Target, a MaoC/PaaZ C-terminal domain-containing protein: MKFHEFTVDDTFFTDEVHMTKEKIIEFAQAYDPQFLHTDEEAAKEGPYGSITASSFHVLIAVWSEFIKMDILGEDSRGSLGVDKIQWQGPVRPGDTLTGIFKVINIKEITDKTRGIVSLEATILNQRGQEVVKGKIEVFAAV

Starting nanobody, numbered sequentially like the target: QVQLVESGGGLVQVGGSLRLSCVVSGSIKILLKMGWYRQAPGKRREMVADITRRGTTRYAGSVKGRFTISRDNAKKTSYLQMNNVKPEDTGVYYCRLNSSGPYWGQGTQVTVSS

This is the structural model for those sequences.
Amino acid sequence: MKFHEFTVDDTFFTDEVHMTKEKIIEFAQAYDPQFLHTDEEAAKEGPYGSITASSFHVLIAVWSEFIKMDILGEDSRGSLGVDKIQWQGPVRPGDTLTGIFKVINIKEITDKTRGIVSLEATILNQRGQEVVKGKIEVFAAV
Amino acid sequence: QVQLVESGGGLVQVGGSLRLSCVVSGSIKILLKMGWYRQAPGKRREMVADITRRGTTRYAGSVKGRFTISRDNAKKTSYLQMNNVKPEDTGVYYCRLNSSGPYWGQGTQVTVSS
């Protein structure tokens, strides 16, 4: 989608992501090796009573499903940044995640070759609970 | 209202071929990712194939090399070509559209017989 094809309140729903124990441990061993995410026995004694996924894994796994929708695709002109990401709840082995990406703002900039699209990202588990919320700003080609 | 209507389901012999179609009707701003899911009795609905607006395809491992997804954006239609079908391909096949919401068709039965 080109910049002018976006409208405020446009909403995009990702496919489901299944968070298996094996994937949770694999990601965390490489990128977030906290005992809460890698050591089942120690995590049982932790604040969540079980191993949990890295919050960065949750964000990246759902973002990947958004990218696979090919909404921007070849019209992508990079990213401005991320603003106020909040980890709102744990993700456990066997949880299923979906992402809701809503256009909350559209801004022309002096660079007439692209514009800013602000996306409110909400990640839900299979029970409809919000586990991540934040704002992601991207550039779309004109 | 947006509606997805599947067609082309039915009875097919093992090793045979079947082509499913899904037509999108109603007012929609843009057709994004289109896909096919299937559900066998007593099992979860599973992804079979999907295709992005620009034509990038993805397949479940169990159907790679046998099934081909395609789309015609002018006709607002997706197609699933099912070749060399197996008994495990039996189930209800659902069309899906990922746009301003997840939209589902009502499903079409595919039965693979020996």

All structures and effects on binding described here were computed, and none was measured.

## Variant 1: K33R

K33R in CDR1 improved predicted binding and was kept. The lysine had formed a salt bridge with target D15, whereas in a shifted pose the arginine lay against target D70 and paired with it. Binder S100 also gained a backbone hydrogen bond with target F13, so the benefit may have come partly from repositioning.

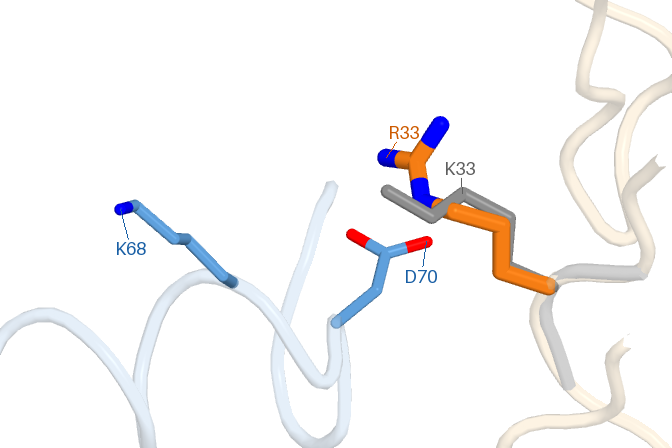
K33R beside target K68 and D70, with the old side chain in gray, the new in orange and target residues in blue. Throughout, dashed lines are the polar contacts of just the one model drawn; the text goes by what most predictions agree on, which may be fewer bonds.

## Variant 2: S99F and S100Q

The CDR3 substitutions S99F and S100Q gave stronger predicted binding and were carried forward. Binder S99 had only grazed target F12, M69 and I71, while the phenylalanine packed against target D10 and F12. The pose moved, and the backbone hydrogen bond of binder position 100 switched from target F13 to T11. Covering hydrophobic surface plausibly helped, although neither substitution was tested alone.

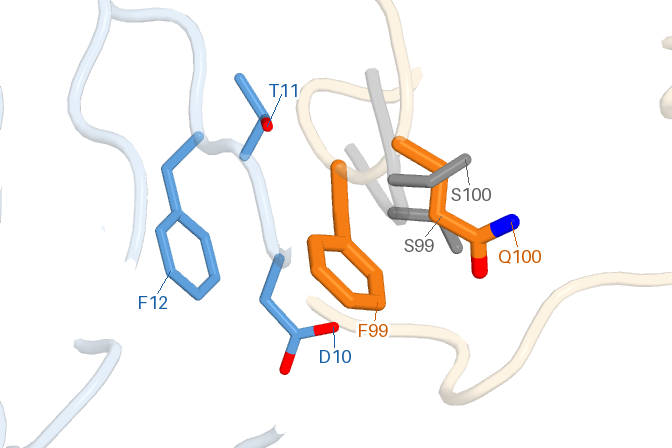
S99F and S100Q with target D10, T11 and F12.

## Variant 3: P102Y

With P102Y in CDR3, predicted binding was reduced, so proline stayed. It had rested on target F13, whereas the tyrosine met target D15 and M69. In the altered pose, binder L32 left target F12 and binder R54 approached the similarly charged target K2, either of which could have contributed.

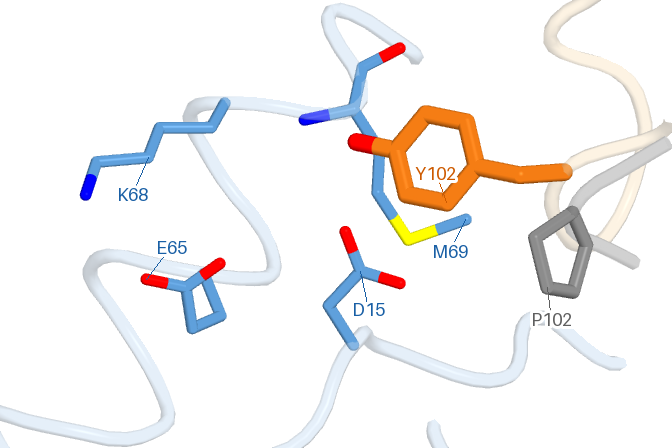
P102Y with target D15, E65, K68 and M69.

## Variant 4: L32R

L32R in CDR1 was predicted to be severely damaging and was set aside. The leucine had packed against target M1 and F12, and the variant could not be placed reliably. In this background, a charged side chain may have been hard to accommodate beside those nonpolar residues.

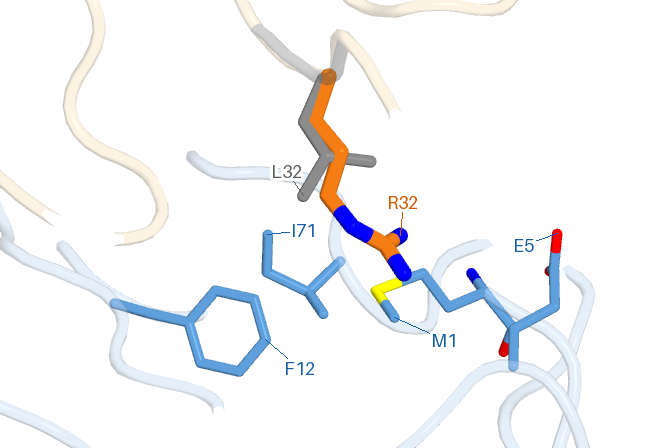
L32R overlaid on the earlier pose, near target M1, E5, F12 and I71.

## Variant 5: I30S, L32R, R54S and N98W

Together, I30S, L32R, R54S and N98W improved predicted binding, and all entered the best design so far. The pose shifted again. In CDR1, S30 kept the isoleucine's contact with target M1 but not E5, while R32 lay along target M1, D70 and I71 and hydrogen-bonded to the D70 backbone. In CDR2, position 54 exchanged a salt bridge with target D75 for contact with E74. In CDR3, W98 still touched target M69 but hydrogen-bonded to D15 instead of the F13 backbone.

L32R alone had been damaging, so its effect depended on context. The accompanying substitutions may have allowed a pose in which its charged tip found a polar partner.

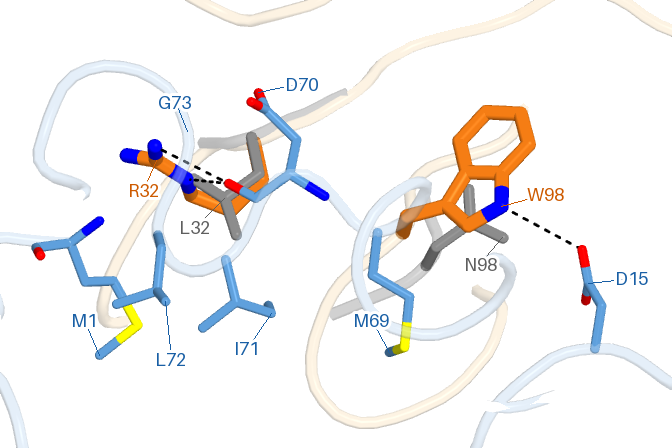
L32R and N98W with target M1, D15, M69, D70 and I71.

## Variant 6: S30T, R33K, S54T and F99H

Predicted binding was much weaker with S30T, R33K, S54T and F99H, which were discarded. No reliable pose emerged. Binder S30 and S54 had touched target M1 and E74, respectively; binder R33 had hydrogen-bonded with target K68 and D70; and binder F99 had covered target M1 and I71. The shorter lysine and more polar histidine were plausible causes, but neither was isolated.

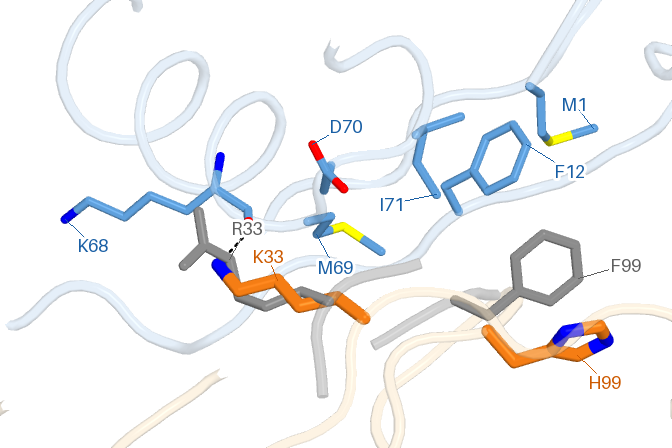
R33K and F99H with target M1, F12, K68, D70 and I71.

## Variant 7: K29N and F99Y

K29N in CDR1 and F99Y in CDR3 sharply reduced predicted binding and were dropped. The binder's placement became uncertain. Its K29 had formed a salt bridge with target D10 and hydrogen bonds with T7 and the E5 backbone, a network that a short, neutral asparagine probably could not maintain. The tyrosine may also have brought a hydroxyl onto nonpolar target M1 and I71.

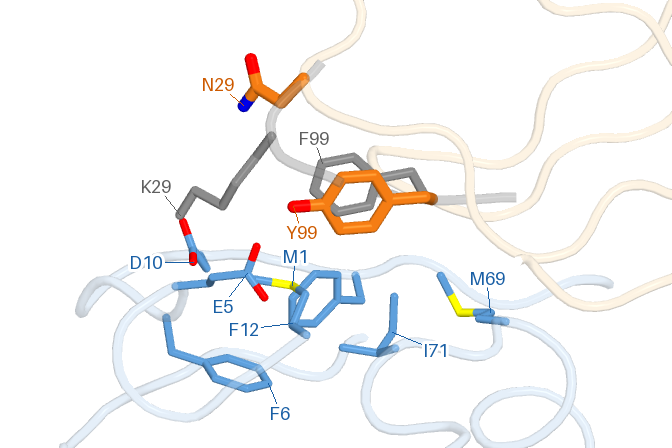
K29N and F99Y with target M1, E5, D10, F12 and I71.

## Variant 8: R33Y and R53Q

Pairing R33Y in CDR1 with R53Q in CDR2 was predicted to be highly damaging, so both arginines stayed. Each had shared a backbone hydrogen bond with target D70, and R33 also bonded to the target K68 backbone. Removing positive charge near an acidic loop may have hurt, but there was no trustworthy pose to confirm it.

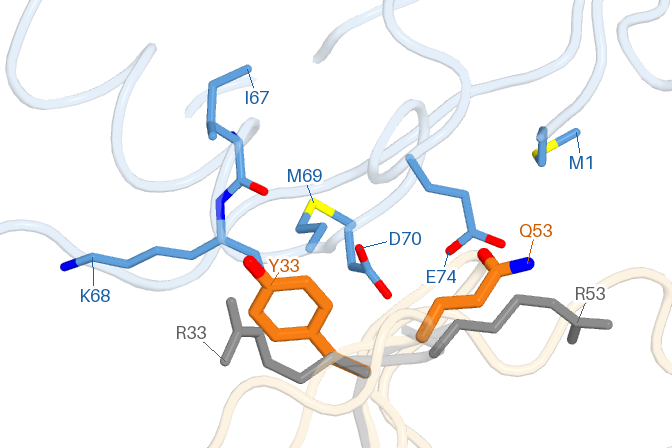
R33Y and R53Q overlaid on the earlier pose, near target K68, M69, D70 and E74.

## Variant 9: S30P, R33I, S54L and R96F

S30P, R33I, S54L and R96F made predicted binding far weaker and were rejected. The complex could not be modelled with confidence. Nonpolar side chains could reproduce neither binder R33's hydrogen bond to the target K68 backbone nor binder R96's salt bridge with target D15. Those losses may have mattered, as may replacing the serines beside target M1 and E74.

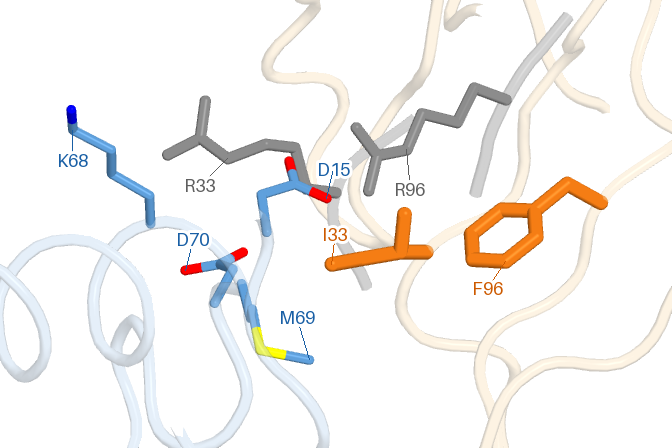
R33I and R96F with target D15, K68, M69 and D70.

## Variant 10: F99L

F99L in CDR3 reduced predicted binding and was not kept. Phenylalanine had packed against target M1 and I71, but leucine only brushed F12, M69 and I71, and binder S30 lost contact with target M1. Hydrophobicity alone seemed insufficient without the ring's reach.

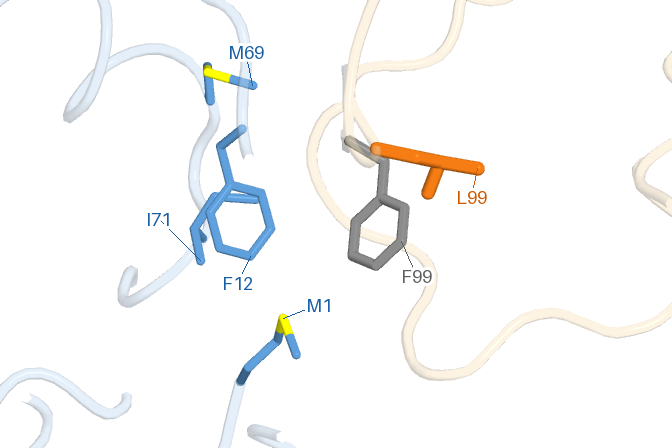
F99L with target M1, F12, M69 and I71.

## Variant 11: S30R and S54R

S30R in CDR1 and S54R in CDR2 greatly weakened predicted binding, and the serines were retained. They had sat against target M1 and E74, respectively, and no dependable pose was found without them. Binder R54 had been accommodated in earlier designs, so any crowding probably arose from the newer pose or from binder R30.

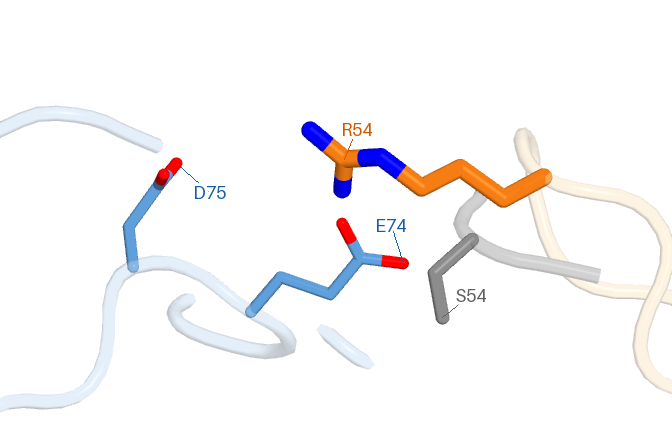
S54R with target E74 and D75.

## Variant 12: G101T

G101T in CDR3 was predicted to be advantageous and joined the best design so far. Glycine had scarcely reached target F13, whereas threonine packed against it, and binder Q100 gained contact with target T11. The added side chain likely improved the fit along this target strand.

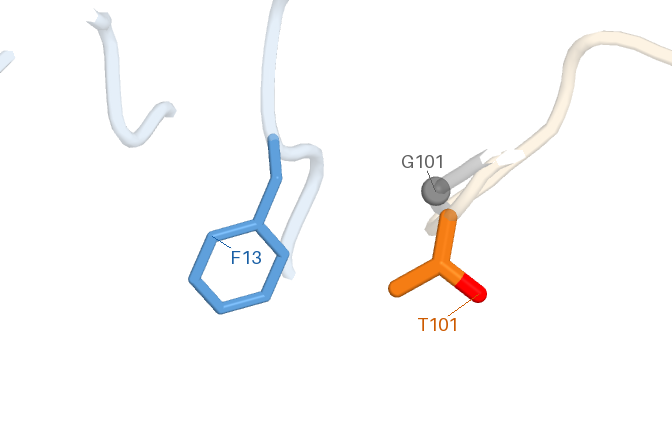
G101T with target F13.

## Variant 13: R33N, R58G, R96P and F99W

Predicted binding was heavily reduced by R33N, R58G, R96P and F99W, and none was adopted. The variant had no credible pose. Any relief of repulsion between binder R58 and target K68 was apparently outweighed. The other substitutions put at risk R33's hydrogen bond to target K68, R96's salt bridge with target D15 and F99's fit against target M1, F12 and I71.

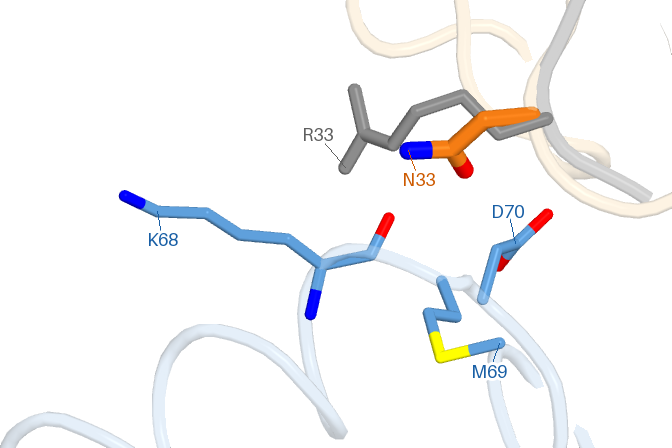
R33N overlaid on the earlier pose, near target K68, M69 and D70.

## Variant 14: F99I

On its own, F99I left predicted binding much weaker, so phenylalanine remained. Its packing against target M1, F12 and I71 gave way to a glancing contact with M69. Binder S30 also lost target M1, and binder R53 lost a salt bridge with target E74. As with leucine, a branched aliphatic side chain appeared unable to replace the flat ring.

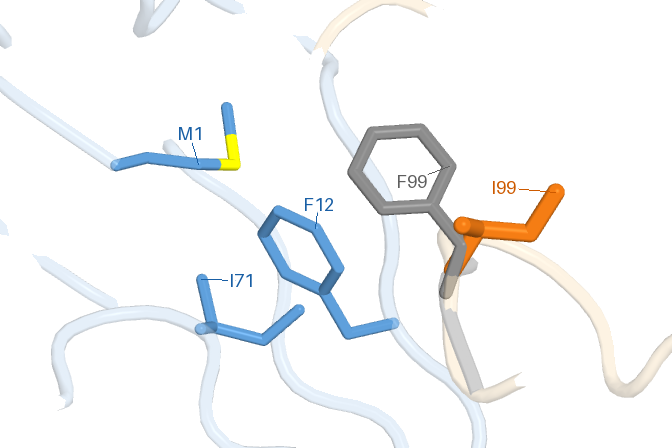
F99I with target M1, F12 and I71.

## Variant 15: R32S, R58S, R96A and F99I

The combination of R32S, R58S, R96A and F99I was predicted to be very damaging and was discarded. Its pose was unresolved. Although it removed a like charge near target K68, it also removed the arginines that paired with target E74 (binder R32) and D15 (binder R96). F99I had been severely damaging alone, so the others' contribution was unclear.

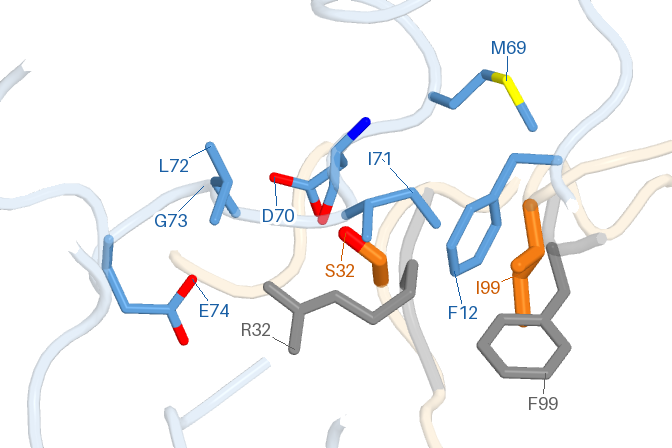
R32S and F99I overlaid on the earlier pose, near target F12, D70, I71 and E74.

## Variant 16: T52I and Q100N

T52I in CDR2 and Q100N in CDR3 produced stronger predicted binding and were kept. Isoleucine rested on target D70 as threonine had. Asparagine retained the backbone hydrogen bond with target F13 but gave up glutamine's packing on T11 and F12. These local contacts did not explain the gain. Elsewhere, alongside some losses, binder R32 gained a salt bridge with target D70 and binder W98 regained its hydrogen bond to target D15.

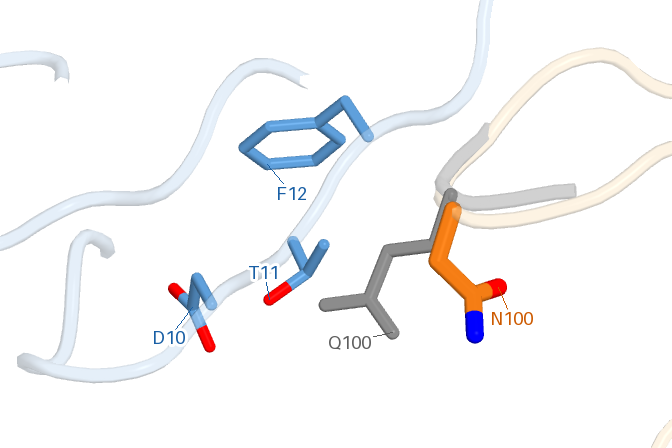
Q100N with target D10, T11 and F12.

## The resulting design

Variant 16 was the best overall, with a confidently modelled interface and far stronger predicted binding than the starting nanobody. It carried I30S, L32R, K33R, T52I, R54S, N98W, S99F, Q100N in place of the original serine's interim glutamine, and G101T.

Final sequence: QVQLVESGGGLVQVGGSLRLSCVVSGSIKSLRRMGWYRQAPGKRREMVADIIRSGTTRYAGSVKGRFTISRDNAKKTSYLQMNNVKPEDTGVYYCRLWFNTPYWGQGTQVTVSS

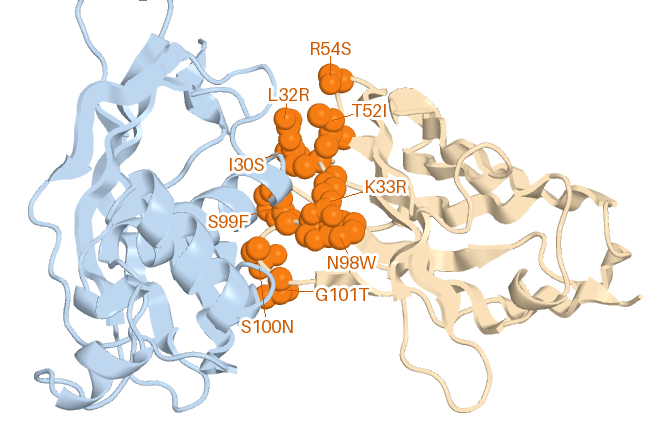
The final complex, with the target in pale blue, the binder in pale orange and side chains that differ from the start as orange spheres.

## What the predictions favored

The clearest preference was for phenylalanine at binder position 99, covering target M1, F12 and I71. Around it, the predictions favored positive side chains facing acidic ones: binder K29 with target D10, binder R96 with target D15 and, in a suitable background, binder R32 with target D70. Arginine was preferred to lysine at binder position 33, where it ultimately hydrogen-bonded to the target K68 backbone.

Along the target strand, the predictions favored threonine at binder position 101, next to a backbone hydrogen bond from position 100 to target F13. Small serines at binder positions 30 and 54, isoleucine at 52, tryptophan at 98 and asparagine at 100 were supported only in combinations.

The predictions argued against leucine or isoleucine at binder position 99, tyrosine at 102, and L32R without its accompanying substitutions. Replacing binder K29, R33 or R96 also looked risky, although each was replaced only alongside other residues.